Reading side-chain swaps in a minibinder against a DUF1735 protein

The target is a DUF1735 domain-containing protein from Flavobacteriales, possibly just one domain of it. The site spans several strands and neighbouring loops, and the binder is a 65-residue minibinder.

Target sequence: MKKLVYLFAFVLAGLISCEPDDICLAETPGTPSLIIVFYDNDQPESKKEVPNLQVKGLGLEAEFYSGTTDSIAIPLKINENSTDFLLSKTENDILFEESITFKHDSYDRFLSRACGYQKIFTNLRTERTNSIVWIESIEIVTDTISDINNTHVKILH

Starting binder: DEYIVELPEGYYLVIRKEDGKFKVLFFSPNNPYRPSISAEKDTFDEAFEIMKDLALLLFGIEVHQ

Modelled complex:
């Protein structure tokens, strides 16, 4: 009887010693996207949809986004410090196009043995050298991109 | 049923047929269950063009069919 009780207690102790970082859960975030939200330049606290917004990598053909929206999630280049996009809208059958360059740094944050590392983007900034077409201003709200639960960039148009 | 392109640092792209459509999925190495990017197209060729441009955008890598 005493030996069976010790064996049972030893098995129970083994069951509770599982390490948390041996499991990588599906809700564990991957590489975060850049969250851009669009606002009205005349009423800067009011979101404003972009009609028929189209987002492409600069010089690329595929549409990473297409539709009328006030919010997008777009990727940043992983192995370099600059990502170039072409943002277009169609309003009253007129196409407006403008390019934006995002500059960024990155580091790998350790999550756990099971999940490995997550890419985090930092020091987010934007560059424009061309005249304004339809994007009046670009505001960096959060220069560290570590999740998708908040706005990183506000675009006034 | 899946077309897989391996990228540097354990990243990869997948084209998966679901519900009569073709999904383009981008996975980071830390989460094999939830893509960081997803897009959907009616044909494989359209999905392949998105995947090709994603590889160029994210890593500067040309993918050939």
């Amino acid at each position: 009887m005493k030996k069976l009780v010790y064996l049972f207690a030893f098995v129970l102790a083994g069951l509770i010693s599982c390490e948390p970082d041996d499991i990588c859960l599906a809700e564990t975030p991957g590489t975060p996207s850049l969250i851009i939200v669009f606002y009205d330049n005349d009423q800067p606290e009011s979101k404003k949809e972009v009609p028929n917004l189209q987002v492409k990598g600069l010089g690329l053909e595929a549409e990473f986004y297409s539709g009328t929206t006030d919010s997008i999630a777009i990727p940043l280049k992983i192995n370099e410090n600059s990502t170039d996009f072409l943002l277009s809208k169609t309003e009253n059958d007129i196409l407006f196009e403008e390019s934006i360059t995002f500059k960024h740094d990155s580091y790998d944050r350790f999550l756990s043995r099971a999940c490995g590392y997550q890419k985090i983007f930092t020091n987010l900034r934007t560059e424009r050298t061309n005249s304004i077409v339809w994007i009046e201003s670009i505001e960096i709200v959060t220069d560290t991109i570590s999740d998708i639960n908040n706005t990183h960039v506000k675009i006034l148009h | 049923d899946e077309y897989i392109v391996e990228l540097p640092e354990g990243y990869y792209l997948v084209i998966r047929k679901e519900d009569g459509k073709f999904k383009v999925l981008f996975f980071s190495p830390n989460n094999p269950y939830r893509p960081s990017i997803s897009a959907e197209k009616d044909t494989f060729d359209e999905a392949f063009e998105i995947m090709k441009d994603l590889a160029l955008l994210l890593f500067g890598i040309e993918v050939h069919q």

All structures and binding effects here are computed, not measured, and may be mistaken. Each variant is compared with the working design, the best so far. Swapped positions are always the binder's, and the residues they touch are the target's.

1. We swap Y to F at position 11, N to W at position 30 and Y to V at position 33. Y11 hydrogen-bonds to T31 and rests on I78; N30 bonds to the P29 backbone and meets L111, Y117 and Q118; Y33 covers A26. Is this a predicted upgrade? No, it's a large downgrade, with no reliable pose. The missing hydroxyl or the bulky tryptophan could be responsible, but the swaps cannot be separated.

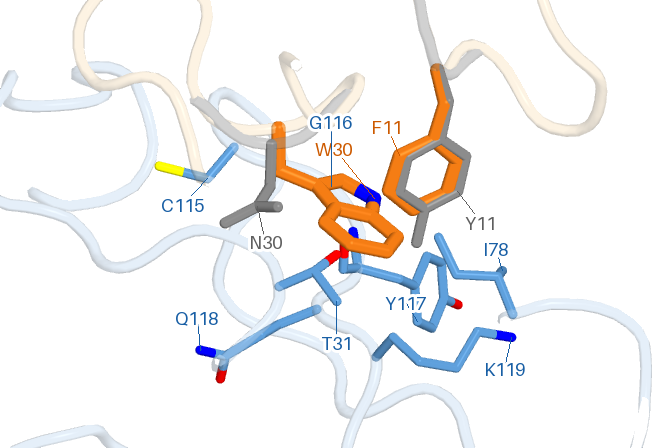
Swaps at positions 11 and 30, laid onto the earlier pose near target T31, I78 and Y117, with old side chains gray, new ones orange and target residues blue. Here and below, any dashes link polar atoms that lie close in one sampled model; the text follows the consensus of the predictions, so the two can differ.

2. In the binder's helix, L56 leans on L60, L57 lies against F64 and F85, and both backbones bond to K77. Does swapping L to I at position 56 and L to P at position 57 sacrifice predicted strength? Yes, strength is sacrificed. The pose changes: the I56 backbone bonds to N79, and P57 only grazes K77 through E80. Proline probably distorts the helix while giving up leucine's hydrophobic reach.

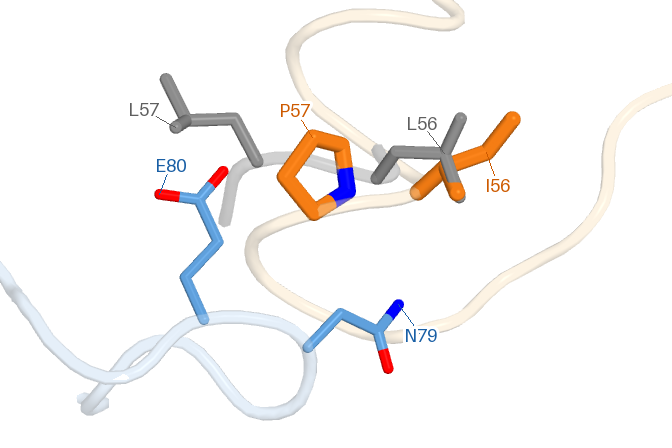
Swaps at positions 56 and 57 near target N79 and E80, with the old binder laid onto the new pose.

3. Next come S to Q at position 28 and R to W at position 34. S28 sits against G30 and bonds to the T31 backbone, while R34 skims A26 through P29. Is predicted binding increased, decreased or unchanged? Greatly decreased, and the model cannot place the binder with confidence. Serine's close approach to the backbone may leave no room for glutamine, though tryptophan could contribute.

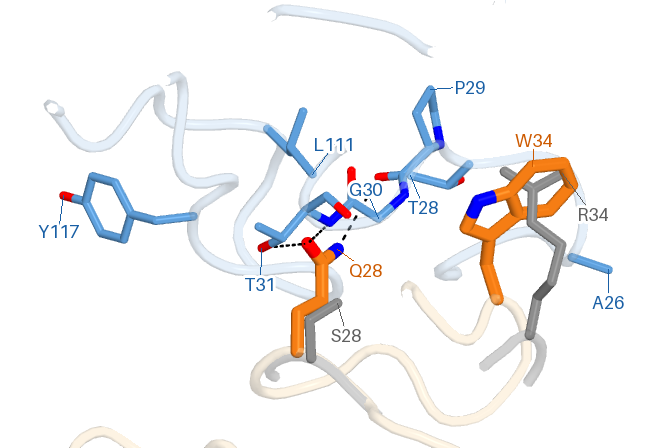
Swaps at positions 28 and 34 beside target A26 and T28 through T31.

4. Take S to F at position 28, S to N at position 36 and F to L at position 59. Both serines bond to the T31 backbone; F59 contacts I78 and N79. Is predicted binding gained or reduced? Sharply reduced, with no dependable pose. Larger side chains may not fit where the serines sit, but no swap is isolated.

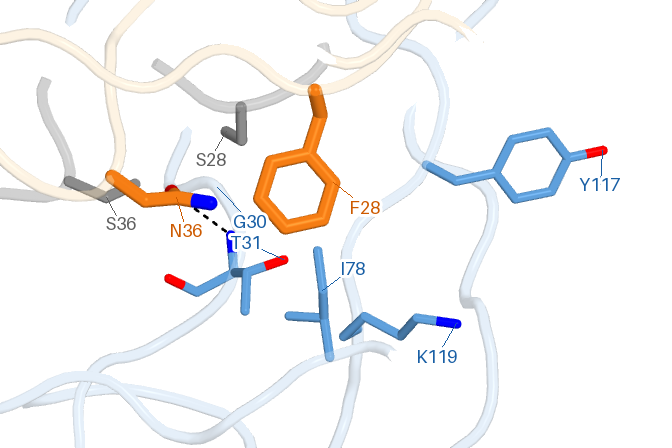
Swaps at positions 28 and 36 near target G30, T31 and I78.

5. L58 nestles against P75 and I78, and its backbone bonds to that of I78. How would L to G at position 58 change the predicted interaction? It would weaken it greatly, leaving the pose uncertain. Glycine removes the hydrophobic side chain and loosens helices, which plausibly undermines the backbone bond too.

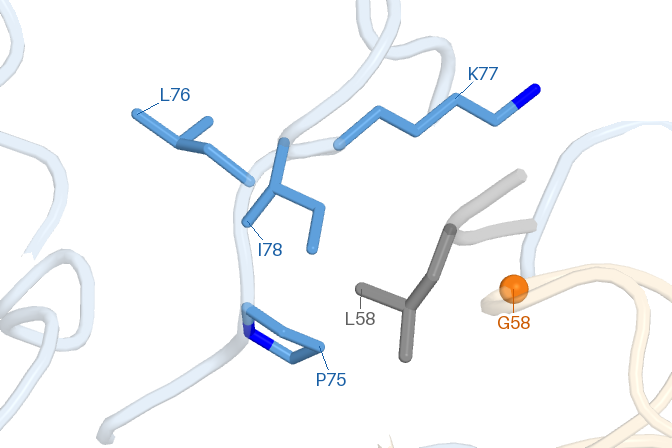
The L to G swap at position 58 beside target P75 through I78.

6. Now swap L to F at positions 57 and 58, and F to M at position 59. The old residues cover F64 and F85, P75 and I78, and I78 and N79, respectively. Is this a predicted upgrade? No, it's a downgrade. The new rings find contacts, both reaching F64 and K77, and M59 still touches I78. But the backbone bonds to K77 and I78 disappear, suggesting that bulk displaces the helix.

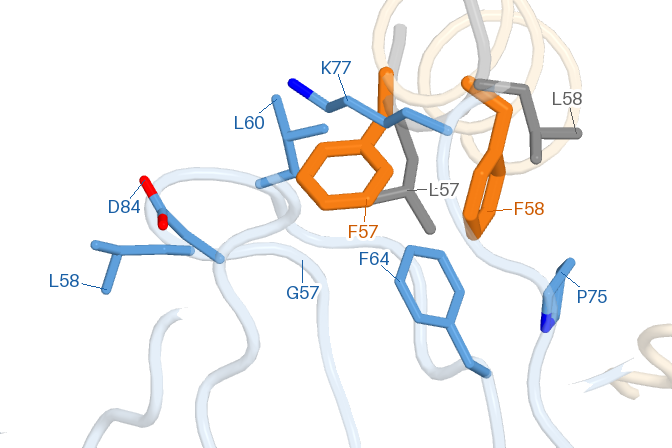
Swaps at positions 57 and 58 near target L60, F64, P75 and K77.

7. E9 forms a salt bridge with K119 but lies near the like-charged D108; N30 bonds to the P29 backbone. Does swapping E to D at position 9 and N to Y at position 30 sacrifice predicted strength? Yes, a great deal, and no trustworthy pose emerges. Both aromatics tried at position 30 have fared badly, hinting at crowding, though neither came alone.

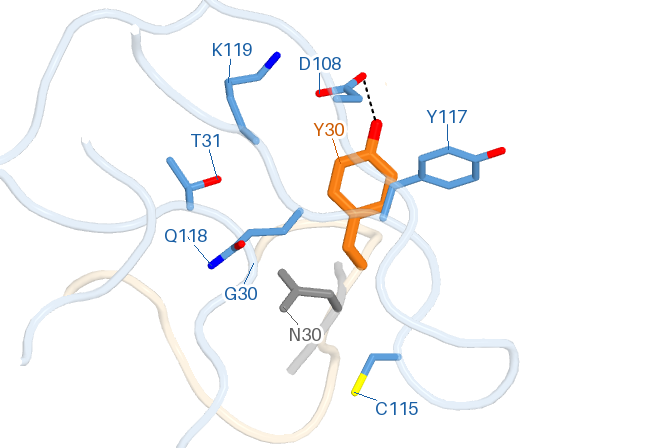
The N to Y swap at position 30 near target C115, Y117 and Q118.

8. Consider N to R at position 31, R to E at position 34 and L to V at position 58. N31 bonds to the A26 and T28 backbones, R34 brushes that loop, and L58 meets P75 and I78. Is predicted binding increased, decreased or unchanged? Greatly increased, and this becomes the working design. R31 bonds to the backbones of T28, P29 and C115, E34 hardly touches A26, and V58 keeps P75 and the I78 backbone bond. The binder's E9 loses its salt bridge. Arginine's long reach, linking separate target loops, may explain the gain, but credit belongs to the set.

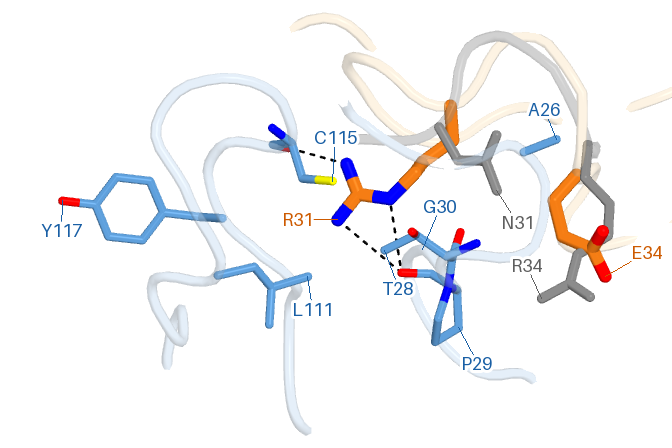
Swaps at positions 31 and 34 near target A26, T28, P29 and C115.

9. Neither F26 nor P32 now has a steady target contact. With F to Y at position 26 and P to K at position 32, is predicted binding gained or reduced? Gained, and both swaps carry forward. Y26 only grazes P75 and I78, and K32 has no lasting partner, so their own contacts explain little. The effect may be indirect: the binder's N30 now bonds to the C115 backbone, and its K41 forms a salt bridge with E63.

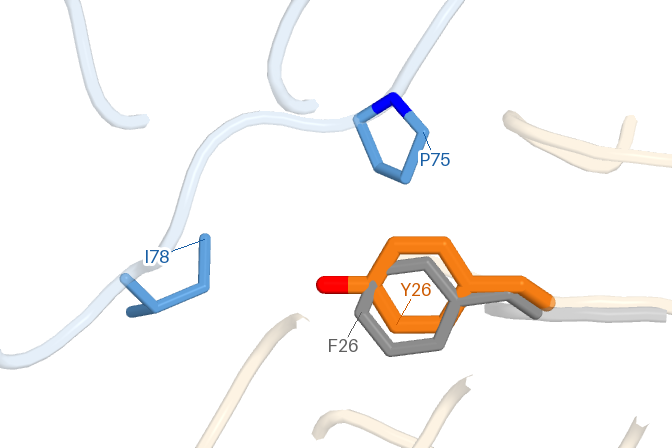
The F to Y swap at position 26 near target P75 and I78.

10. L56 rests on L60 and bonds through its backbone to K77, which the binder's G60 just brushes. How would L to V at position 56 and G to W at position 60 change the predicted interaction? It would weaken it severely; no convincing pose remains. Valine is less suited to helices, and tryptophan may not fit where glycine did.

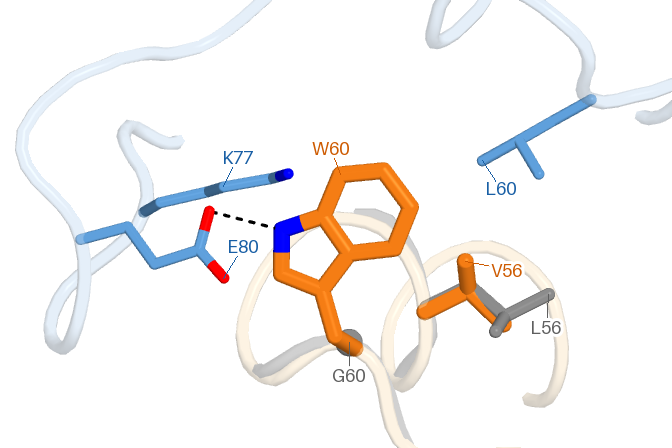
Swaps at positions 56 and 60 near target L60, K77 and E80.

11. I37, on a binder strand, touches I74 and P75. Is I to F at position 37 a predicted upgrade? Yes, it's an upgrade, and it joins the working design. F37 keeps those partners and adds F64 and A73, while the binder's D53 gains F64 and its L57 gains T83. The larger ring probably fills out this hydrophobic patch.

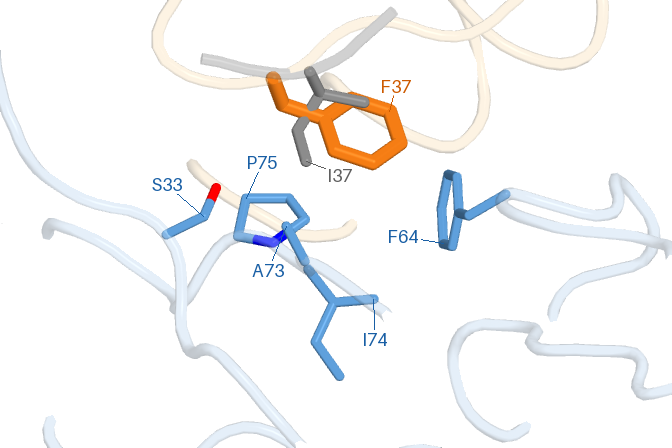
The I to F swap at position 37 against target F64, A73, I74 and P75.

12. L54 also lies against F64. Does L to H at position 54 sacrifice predicted strength? Yes, heavily. H54 touches both F64 and P75, but the binder's F37 loses A73 and its Y26 loses P75. Burying a polar ring in a greasy patch is likely costly, whatever contacts it adds.

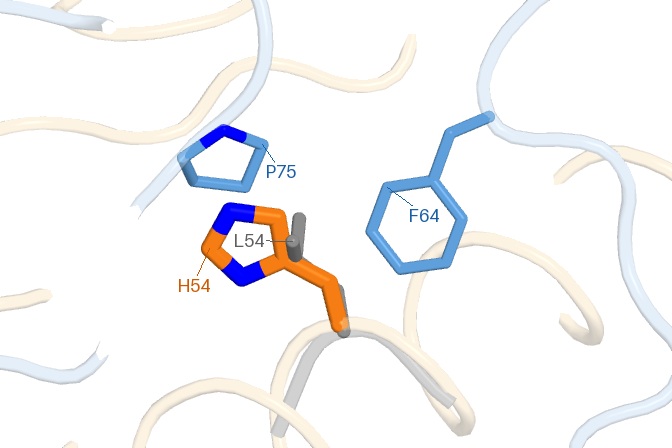
The L to H swap at position 54 beside target F64 and P75.

13. F59 contacts I78 and N79, with a backbone bond to N79. With F to L at position 59 alone, is predicted binding increased, decreased or unchanged? Essentially unchanged, so the working design stands. Leucine keeps these contacts, suggesting that the ring is dispensable and that the serine swaps were the likelier trouble in variant 4.

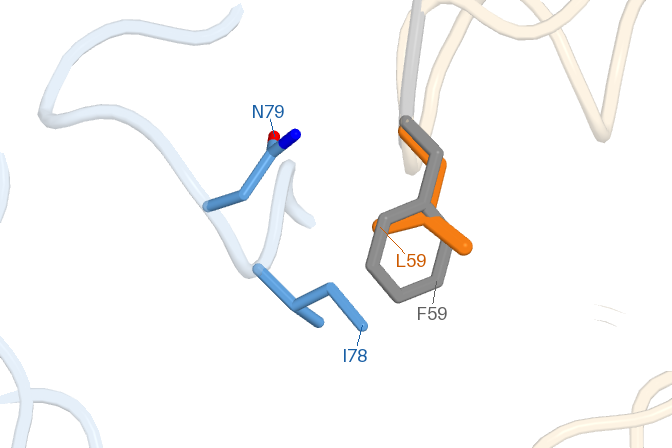
The F to L swap at position 59 beside target I78 and N79.

14. E34 scarcely reaches A26. Is predicted binding gained or reduced with E to L at position 34? Neither; it's about the same, and E34 stays. L34 settles against P29, but a contact at this apparently peripheral spot seems worth little.

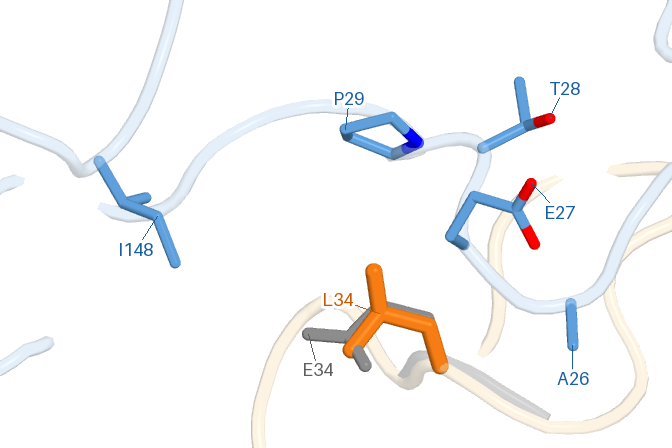
The E to L swap at position 34 near target A26 through P29.

15. We swap N to D at position 30, E to D at position 34 and F to A at position 37. N30 touches C115, E34 skims A26, and F37 covers the patch around F64 and P75. How would this change the predicted interaction? It would weaken it. All the new side chains make only glancing contact, and the binder's R31 loses its P29 bond. Given variant 11, the vacated hydrophobic patch is a likely cause.

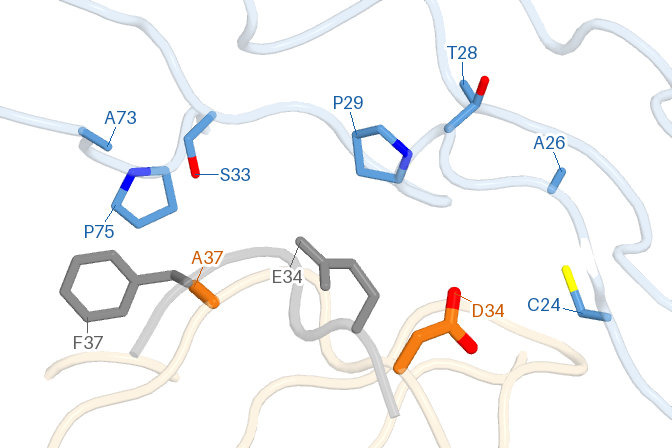
Swaps at positions 34 and 37 near target C24, S33, A73 and P75.

16. V58 meets P75 and bonds to the I78 backbone; F59 covers I78 and N79. Is V to Y at position 58 with F to T at position 59 a predicted upgrade? No, it's a large downgrade. Y58 bonds to the P75 backbone and touches L76 and K77, but the I78 bond vanishes, and T59 barely reaches N79. As in variant 6, a ring at position 58 may push the helix out of place.

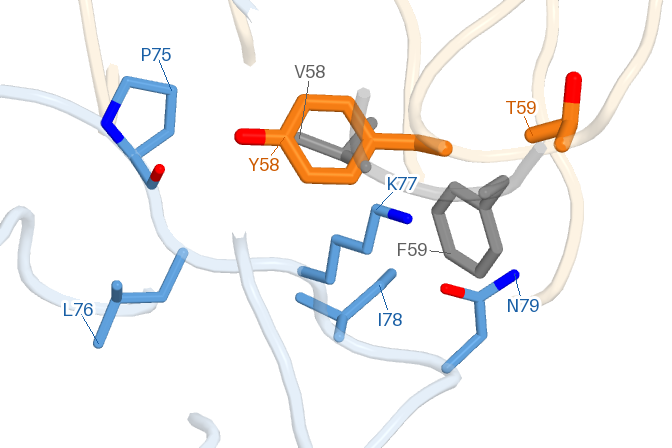
Swaps at positions 58 and 59 along target P75 through N79.

17. Y11 bonds to T31 and presses on T31 and I78, while G60 grazes K77. Does swapping Y to F at position 11 and G to P at position 60 sacrifice predicted strength? Yes, by a wide margin. F11 keeps the packing without the hydrogen bond. P60 meets K77 and E80, but the binder's L56 and F59 lose their backbone bonds to K77 and N79. The lost hydroxyl, a distorted helix end, or both could be responsible.

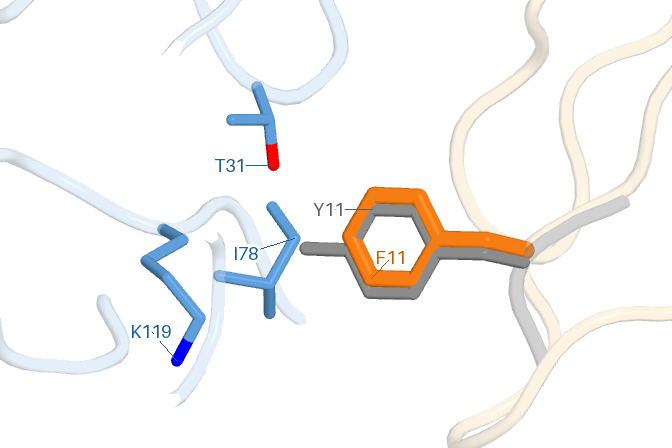
The Y to F swap at position 11 near target T31 and I78.

The best design is variant 11, which carries Y26, R31, K32, E34, F37 and V58. It is predicted to bind far better than the start, with a confidently modelled interface.

Final binder: DEYIVELPEGYYLVIRKEDGKFKVLYFSPNRKYEPSFSAEKDTFDEAFEIMKDLALLVFGIEVHQ

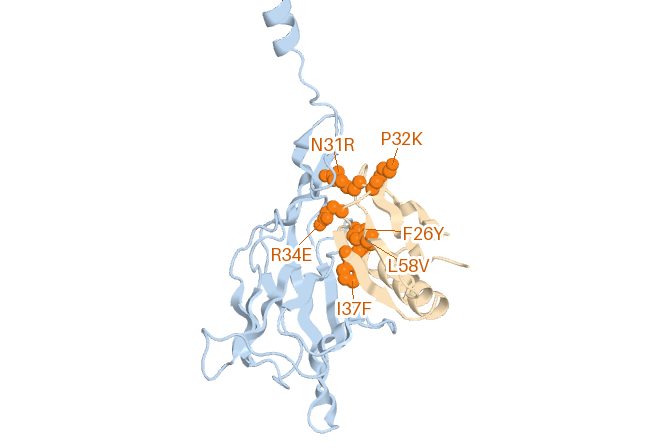
The whole final complex, with the target pale blue, the binder pale orange and side chains that differ from the start as orange spheres.

What does this target want? The predictions favor hydrophobic cover over its F64 and P75 patch, from an aromatic at binder position 37, leucines at 54 and 57, and a modest aliphatic residue at 58. Position 59 accepts phenylalanine or leucine. They also favor a helix end whose backbone bonds to target K77, I78 and N79.

Along target P29 through T31 and C115, the predictions favor well-placed hydrogen bonding from the binder's Y11, small serines at 28 and 36, and the long R31, with compact N30 alongside. That evidence comes from grouped swaps. Position 34 takes glutamate or leucine equally well.

The clearest things to avoid in the binder are histidine at 54 and glycine at 58. Less certainly, the predictions disfavor aromatics at 30 or 58, larger residues at 28, and proline or added bulk at 57 and 60.